# Reshaping a nanobody against a Brevibacillus helix-turn-helix protein

An asparagine sits at the heart of this site, its amide able to give and take hydrogen bonds between a hydrophobic patch and a spread of charges. It belongs to the target, an HTH cro/C1-type domain-containing protein from Brevibacillus, of which the sequence below may be one domain. None of these nanobodies was made or assayed, and every structure and binding effect is a prediction.

Target sequence: MANIGYARQQIGLYLKHFRINSMQPSVRTQVALGIALGIDQKRVSNIECGYDEPSIKTAAKWCEITGWYEGWDMLTHMYRLDPFSLAPVDPVLNQDVSDAILNLKKQLIEVEEAIGALEKEEPKLKRMELKGVRPMSMSMQNHQKQLIDLIPAVKTLFYSLQRSGRANMGELGSMWNNEAFREYVAMPKVEDLKTNMAL

Starting nanobody: QVQLQESGGGLVQPGGSLRLSCTASESILSLRSVGWYRQISGKERELVARIKPSNGSIDYSDSVKGRFTITRDNTKNTVYLQMNSLKRGDTAVYYCNAGDIYKFRIKDIWGQGTQVTVSS

Predicted starting complex, target first:
């Protein structure tokens, strides 16, 4: 399990920070944010002070309304909502689309090298597997880490594109999802599930 | 890592001109920023001029606006500082600086510096 870098009971302090420093000045007060969330100002205050724990849905909407997209990564990390649960990149480091593009370009070079290393090692790892030996090495772990770095680099680019009005992540997600269902890439809907779902 | 080599410093009279050059060992298009800082004796380094190669935006310090011009030649991996209407207060060591971005962080890379002296 990946380590948690933040105290979950302090989530209200991060949510308060997102409100006060929102990219949308119109939601910087507790009253205004409460209206946008559909909860009263007292509930907003209680969440920020730690008297109330927000639902995941409320916390996610809070991040969306305040424009702190890295807040979703923080929620994913704090609540272990995916296997990596990566800590969020500091938004201060993601202020410019051109910086995000350059960063991603440099990460892609390392990713290509890591893929090449994985390809070279696969026959050896397969032989170890066939002999009943765990197919692991420290050098492969370093290359695997290089691949993981791509995840926040791509997210950082889209957060910067969204902030600058150059992209809409919700629309892009819908486009991808529609194609994935049409082309049978997505997980089958319940009525189409098969009992033999082996990898 | 990226290496920076400056040239073009020297002695010039007030009102004169100099052109500084900074050549990078790699493509300047791979740099987040490249430009010039200066250090006047007894003071801290200060920005003079900076360009972001990716979008071409340029920053000048107020003290040099209208007198200095930063330009680039991407095919030669070189950035130039044209310094016109030089004043005695422009006397300083001029450093080429590049910002290199790696894993979200900006790392400063510095040249060795070139002396510009404005004196009659």
């Amino acid at each position: 399990m990946a380590n948690i870098g933040y105290a979950r009971q302090q989530i209200g302090l991060y949510l308060k920070h997102f409100r006060i420093n929102s990219m949308q000045p119109s939601v910087r007060t507790q009253v205004a944010l409460g209206i946008a969330l559909g909860i009263d100002q007292k509930r907003v205050s209680n969440i920020e002070c730690g008297y109330d724990e927000p639902s995941i849905k409320t916390a996610a909407k809070w991040c969306e309304i305040t424009g702190w997209y890295e807040g979703w990564d923080m929620l994913t990390h704090m609540y272990r909502l995916d296997p990596f649960s990566l800590a969020p990149v500091d938004p201060v480091l993601n202020q410019d689309v051109s910086d995000a593009i350059l960063n991603l370009k440099k990460q892609l070079i390392e990713v290509e090298e890591a893929i090449g290393a994985l390809e070279k090692e696969e026959p050896k790892l397969k032989r170890m597997e066939l002999k009943g030996v765990r197919p692991m090495s420290m050098s492969m772990q370093n290359h695997q880490k290089q691949l993981i770095d791509l995840i926040p680099a791509v997210k950082t680019l889209f957060y910067s594109l969204q902030r600058s009005g150059r992209a809409n992540m919700g629309e892009l997600g819908s486009m991808w999802n529609n194609e994935a269902f049409r082309e049978y890439v997505a997980m089958p809907k319940v009525e189409d599930l098969k009992t033999n779902m082996a990898l | 890592q990226v290496q920076l080599q400056e040239s073009g410093g020297g002695l010039v009279q007030p009102g004169g001109s100099l052109r500084l050059s900074c050549t990078a060992s790699e493509s300047i298009l791979s740099l987040r920023s490249v430009g010039w800082y200066r250090q006047i004796s007894g003071k801290e380094r200060e920005l003079v001029a900076r360009i972001k190669p990716s979008n071409g935006s340029i920053d000048y310090s107020d003290s040099v606006k209208g007198r200095f011009t930063i330009t680039r030649d991407n095919t030669k991996n070189t950035v130039y500082l044209q310094m016109n209407s030089l004043k005695r207060g422009d006397t300083a060591v001029y450093y080429c600086n590049a910002g290199d971005i790696y894993k979200f962080r900006i790392k400063d890379i510095w040249g060795q510096g070139t002396q510009v002296t404005v004196s009659s």

Numbering runs sequentially along each chain rather than following an antibody scheme. Residues belong to the nanobody unless labelled as the target's. Each mutant was built on the best design so far, called the template, and compared with it.

In the starting model, CDR3 (including positions 100 to 105) hydrogen-bonded through its backbone to that asparagine, target N103. CDR1 (including 29 to 32) and CDR2 (including 52 to 55) added contacts nearby.

## S to A at position 54, K to I at position 103

S54 hydrogen-bonded to target S98. K103 formed salt bridges with target E110 and D149, lay near the like-charged target K145, and made a backbone hydrogen bond to target N103.

For this mutant, binding probably deteriorated sharply. No reliable pose emerged. Isoleucine cannot pair with acids, a plausible cost, although the serine hydroxyl was lost too.

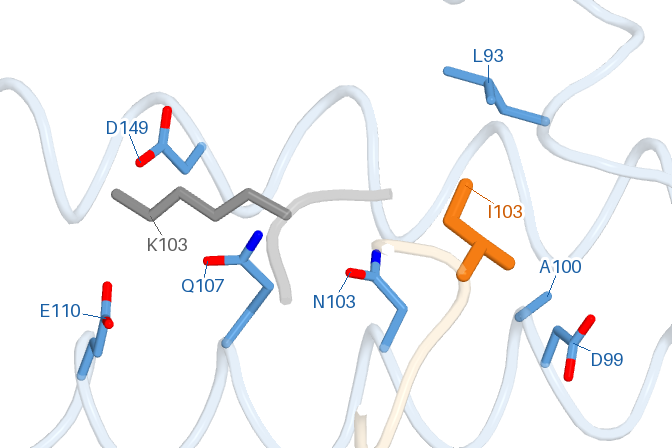
K to I at position 103, overlaid near target N103, E110 and D149, with the old side chain gray, the new one orange and the target blue. Throughout, dashed lines are the polar contacts of just the one model drawn; the text counts only contacts that most of the models share.

## R to Y at position 32, F to Y at position 104

R32 packed against target D99 and formed a salt bridge with it. F104 nestled among target V89, L93, N103, P152, A153 and T156, its backbone bonding to target N103.

There was reason to expect much weaker binding, and the nanobody's placement was uncertain. Losing the charge opposite target D99 may have mattered, but the two tyrosines could not be judged separately.

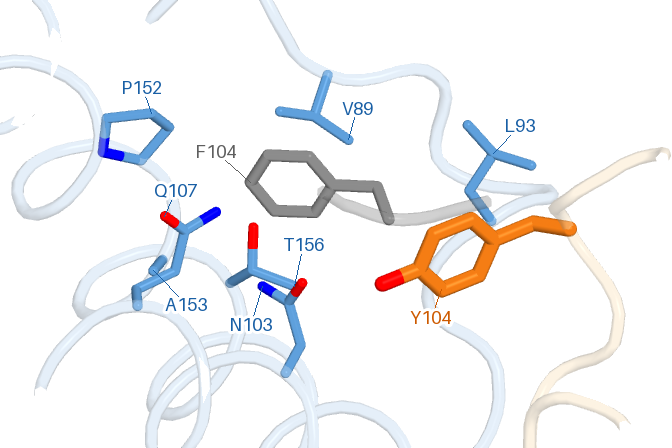
F to Y at position 104, overlaid among target V89, L93, A153 and T156.

## K to Y at position 103, F to L at position 104

K103 reached two target acids, while F104 occupied the largely hydrophobic pocket beside them.

The modelled interface bound far worse, with no trustworthy geometry. Removing a charge and an aromatic ring together probably undermined both neighbouring anchors.

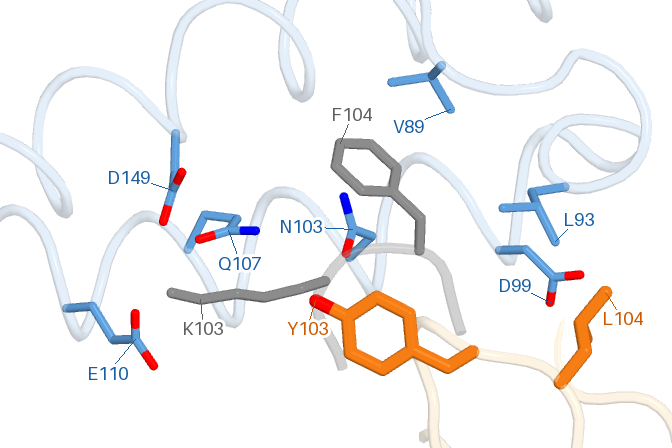
K to Y at position 103 and F to L at position 104, overlaid near target L93, N103 and D149.

## I to V at position 101, R to Y at position 105

I101 rested on target D99 and L102, with a backbone hydrogen bond to target K106. R105 only grazed target L93.

With these mutations, the target was predicted to be engaged far worse than by the template. No dependable pose resulted. Valine offers less packing surface and tyrosine brings a rigid ring, but the contacts did not explain so large a drop.

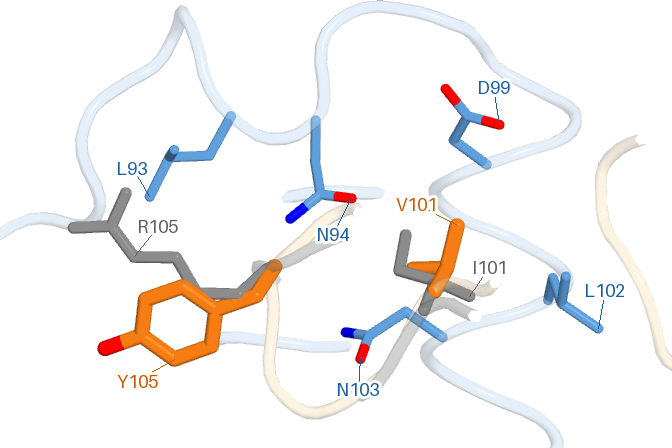
I to V at position 101 and R to Y at position 105, near target L93, D99 and L102.

## L to M at position 31, S to Q at 54, Y to L at 102, R to N at 105

L31 and R105 brushed target L102 and L93, respectively. S54 bonded to target S98, and Y102 both packed against and hydrogen-bonded to target E110.

Binding probably fell steeply, and the complex could not be placed with confidence. Leucine has no hydroxyl to offer a glutamate, one possible cause among the four changes.

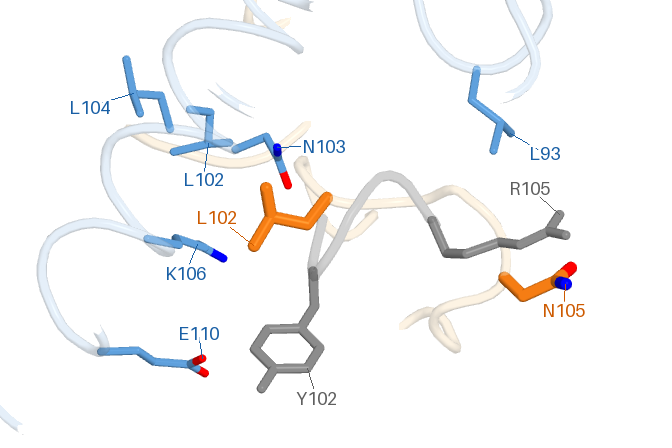
Y to L at position 102 and R to N at position 105, overlaid near target L93 and E110.

## L to T at position 29, R to K at 32, D to S at 100, I to S at 101

L29 had no lasting contact. R32 paired with target D99, D100 paired with target K106, and I101 lay against target D99 and L102.

These mutations were expected to weaken binding greatly, and no clear pose appeared. Lysine kept the positive charge, but the two serines gave up a salt bridge and hydrophobic bulk, which may have loosened CDR3.

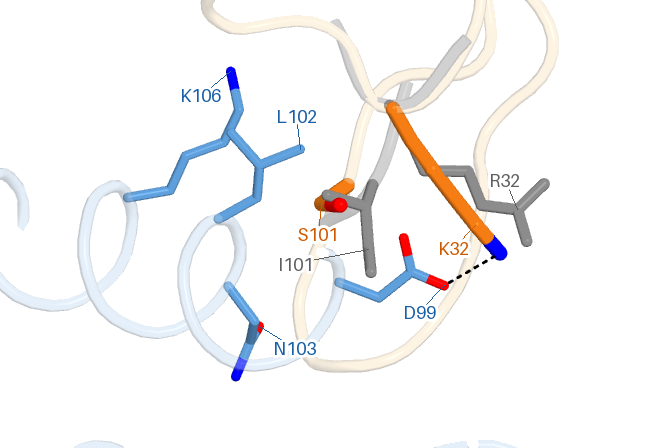
I to S at position 101 and R to K at position 32, near target D99, L102 and K106.

## S to G at position 30, L to F at 31, K to R at 52, Y to R at 102

The S30 backbone bonded to target K106, and L31 skimmed target L102. K52 bridged target D96 and D99, while Y102 met target E110.

The interface was computed to bind far worse, without a settled arrangement. Both arginines might have seemed suited to the nearby acids, so charge alone did not explain the result.

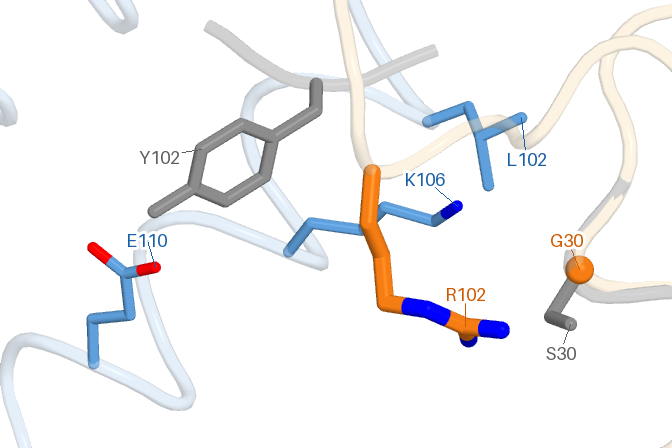
Y to R at position 102 and S to G at position 30, overlaid near target K106 and E110.

## R to H at position 32, F to N at position 104

R32 supplied a salt bridge to target D99, and F104 filled the pocket by target V89 and L93.

The mutant was predicted to engage the target far less well than the template, and its pose was unreliable. A small, polar asparagine would probably leave that pocket underfilled, though the histidine could also have contributed.

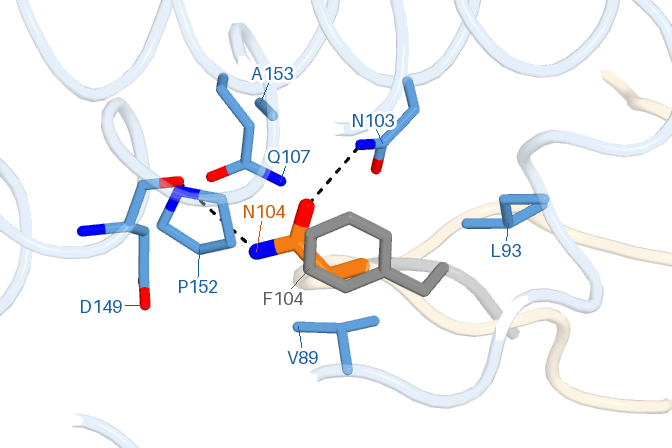
F to N at position 104, among target V89, L93, P152 and A153.

## R to H at position 32, I to M at position 101

R32 and I101 both leaned on target D99, with I101 also reaching target L102 and, through its backbone, target K106.

Binding probably persisted about unchanged, and the template was retained. H32 hydrogen-bonded to target D99 in place of the salt bridge. M101 extended its packing to target N103, but the backbone bonds at positions 101 and 103 disappeared. Gains and losses may have cancelled. Since histidine was tolerated here, the previous mutant's decline pointed more toward its asparagine.

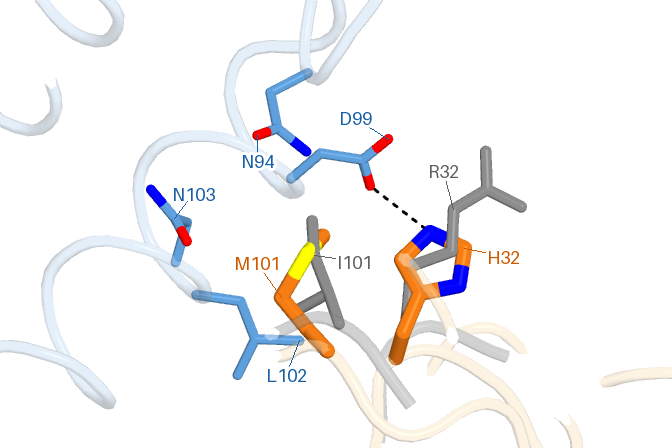
I to M at position 101 and R to H at position 32, near target D99, L102 and N103.

## S to W at position 30, N to P at 55, F to Y at 104

S30 offered only its backbone bond to target K106. N55 glanced off target S98, and F104 sat in the pocket.

There was reason to expect stronger binding, and this mutant became the template. W30 kept the backbone bond and spread over target K105, K106 and I109. Y104 no longer packed against target P152 but hydrogen-bonded to the backbone of target A153. P55 stayed peripheral, and K52 lost its bridge to target D96.

Lysine stems are hydrocarbon and can support a ring, so both the broader packing and the new hydrogen bond were plausible gains. The result also cast suspicion on Y32 in the earlier double-tyrosine mutant.

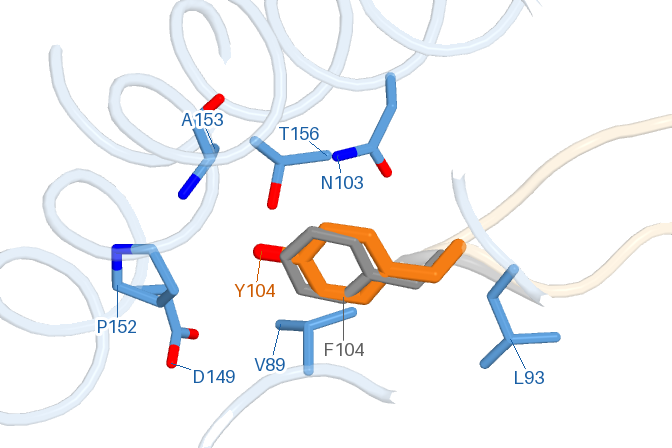
F to Y at position 104, among target V89, L93, A153 and T156.

## W to L at position 30, P to N at position 55

W30 covered target K105, K106 and I109, whereas P55 hardly reached target S98.

The modelled interface bound better, making this the new template. L30 packed only against target I109, and N55 had no persistent contact. The contacts did not account for the gain, though removing proline may have relaxed CDR2.

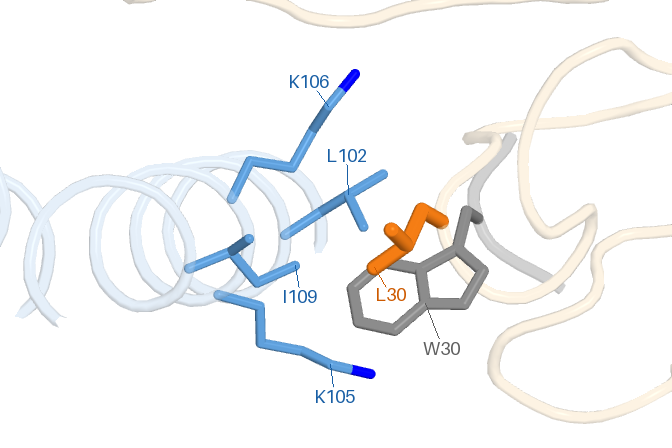
W to L at position 30, beside target K105, K106 and I109.

## S to L at position 54, R to L at position 105

In this template, S54 had no stable partner and R105 packed against target L93.

The target was predicted to be engaged about as well as before, so neither mutation was kept. L54 settled on target S98 and I101, L105 maintained the contact with target L93, and L30 picked up target K105. Both positions apparently accepted leucine, but the extra contacts brought no evident benefit.

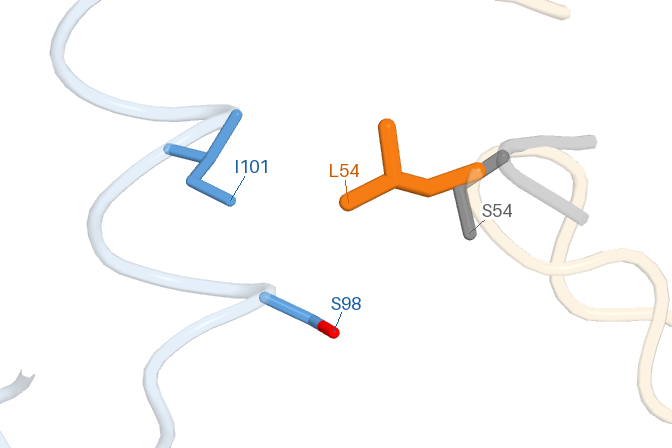
S to L at position 54, beside target S98 and I101.

## D to Y at position 100, I to W at 101, K to T at 103

D100 paired with target K106, and I101 lay on target D99 and L102. K103 bridged to target D149 and bonded through its backbone to target N103.

Binding probably deteriorated severely, and no credible pose was found. Two charge pairs were removed, and tryptophan may have crowded the target helix.

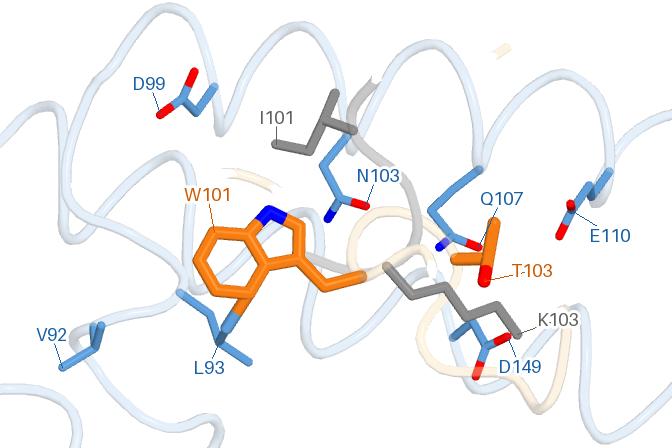
K to T at position 103 and I to W at position 101, near target D99, N103 and D149.

## R to Y at position 32, Y to T at position 104

R32 held target D99, while Y104 filled the pocket and bonded to the backbone of target A153.

Much weaker binding was expected, with the docking left uncertain. Threonine has a hydroxyl but probably lacked the reach and surface of tyrosine. Y32 was again a possible culprit too.

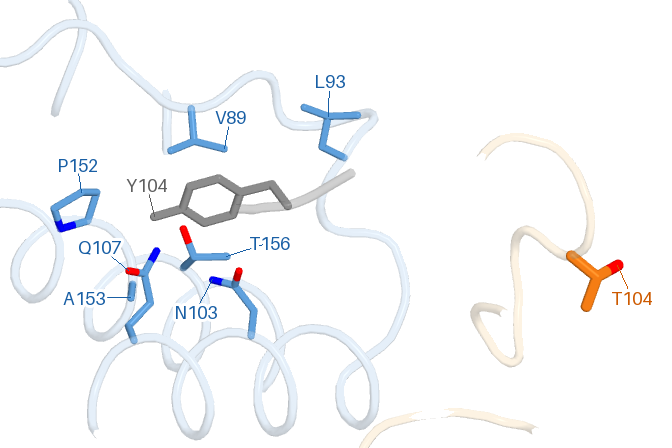
Y to T at position 104, overlaid among target V89, L93 and A153.

## L to W at position 30, S to L at 54, I to L at 101, R to L at 105

L30 touched target I109, and S54 had no steady partner. I101 packed against target D99 and L102, and R105 against target L93.

The interface was predicted to bind better, and all four mutations entered the template. W30 regained target K105 and K106, including the backbone bond. L101 added packing against target N103 while keeping its own backbone bond to target K106. L54 met target S98 and I101, L105 stayed on target L93, and K52 recovered its bridges to target D96 and D99.

Because the leucines at 54 and 105 had been neutral as a pair, the gain probably involved W30, L101 or their interplay with the rest.

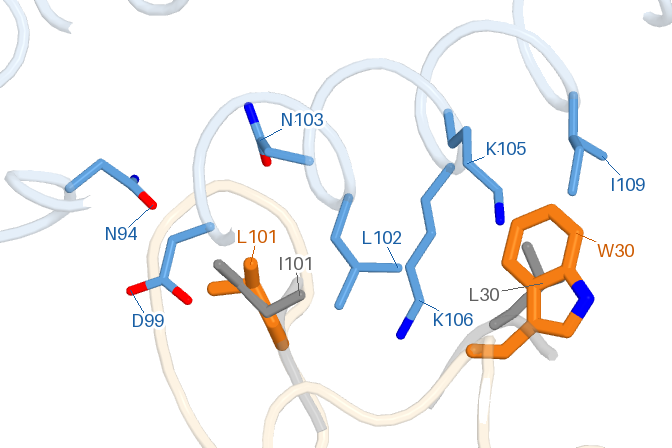
I to L at position 101 and L to W at position 30, near target L102, N103, K106 and I109.

## K to M at position 52, L to I at 101, L to I at 105

K52 bridged target D96 and D99. L101 spanned target D99, L102 and N103, and L105 touched target L93.

The mutant was predicted to engage the target less well than the template. M52 found no lasting partner, and I101 fell short of target N103. I105 still met target L93, and N55 gained a hydrogen bond to target S98. The lost salt bridges and reduced packing probably outweighed that bond.

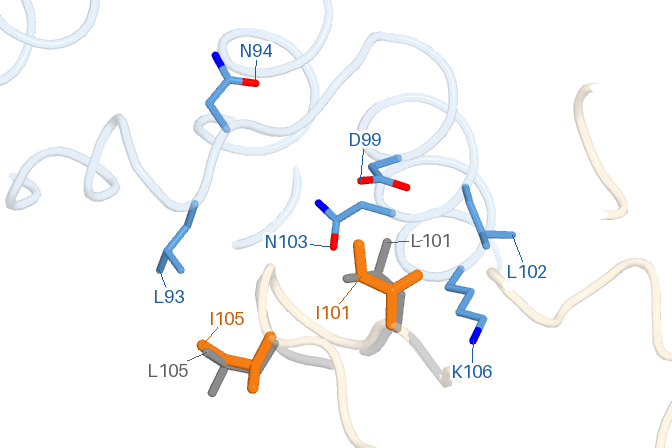
L to I at positions 101 and 105, near target L93, L102 and N103.

## L to P at position 29, L to Y at 31, Y to F at 102, Y to K at 104

L29 brushed target L102 and K105, and L31 grazed target L102. Y102 bonded to target E110, while Y104 occupied the pocket.

Binding probably declined drastically, leaving no convincing pose. Burying a lysine among hydrophobic residues would be costly, although the missing hydroxyl at 102 or an altered CDR1 could also have mattered.

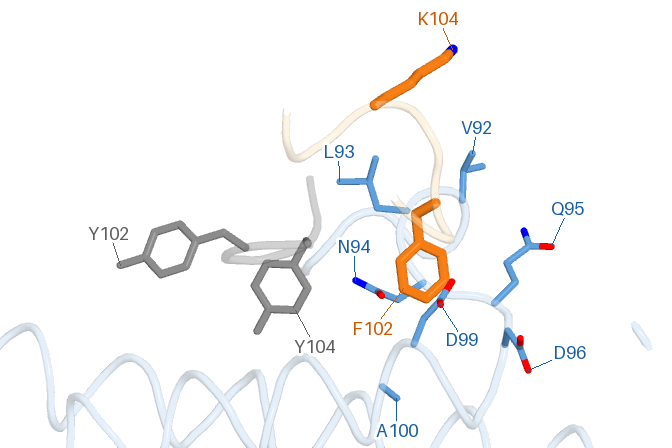
Y to K at position 104 and Y to F at position 102, overlaid near target L93, N94 and D99.

## L to T at position 31, K to H at 52, L to D at 101

L31 lightly touched target L102, K52 paired with target D96 and D99, and L101 packed against target D99, L102 and N103.

There was reason to expect far weaker binding, and no pose was well supported. Aspartate next to target D99 would invite repulsion, and a mostly neutral histidine would probably replace the lysine poorly.

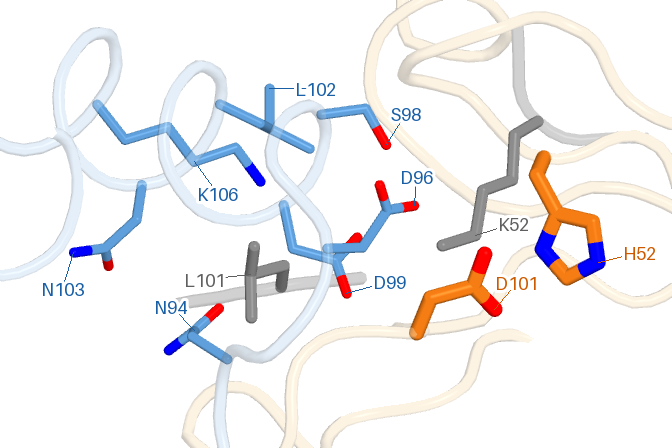
L to D at position 101 and K to H at position 52, overlaid near target D96, D99 and L102.

## What the target wants from a binder

The best design carried five mutations: S to W at position 30, S to L at 54, I to L at 101, F to Y at 104 and R to L at 105. It was predicted to bind far better than the starting nanobody, with moderate confidence in the interface.

Final nanobody: QVQLQESGGGLVQPGGSLRLSCTASESILWLRSVGWYRQISGKERELVARIKPLNGSIDYSDSVKGRFTITRDNTKNTVYLQMNSLKRGDTAVYYCNAGDLYKYLIKDIWGQGTQVTVSS

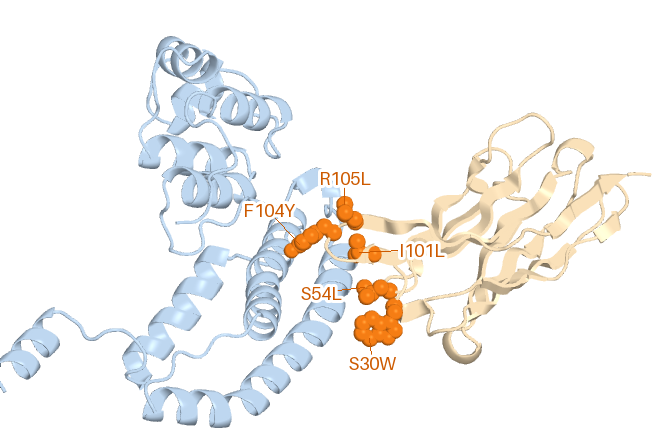
The final complex, with the target pale blue, the nanobody pale orange and the side chains that differ from the start as orange spheres.

Every mutant changed several residues, so single-position preferences remain inferences. The predictions favor a CDR3 that bonds through its backbone to target N103 and K106. They favor an aromatic ring at 104, particularly tyrosine, in the pocket by target V89, L93 and T156, and a medium-sized hydrophobic residue such as leucine at 101. A large hydrophobic side chain suits position 30, against target I109, and leucine is accommodated at 54 and 105.

Around this core, the predictions favor matching polar partners: K52 for target D96 and D99, R32 for target D99, D100 for target K106, Y102 for target E110, and K103 for target E110 and D149. They disfavor combinations that strip several of these pairings, put a nonaromatic residue at 104, or place a small, acidic or very bulky residue at 101.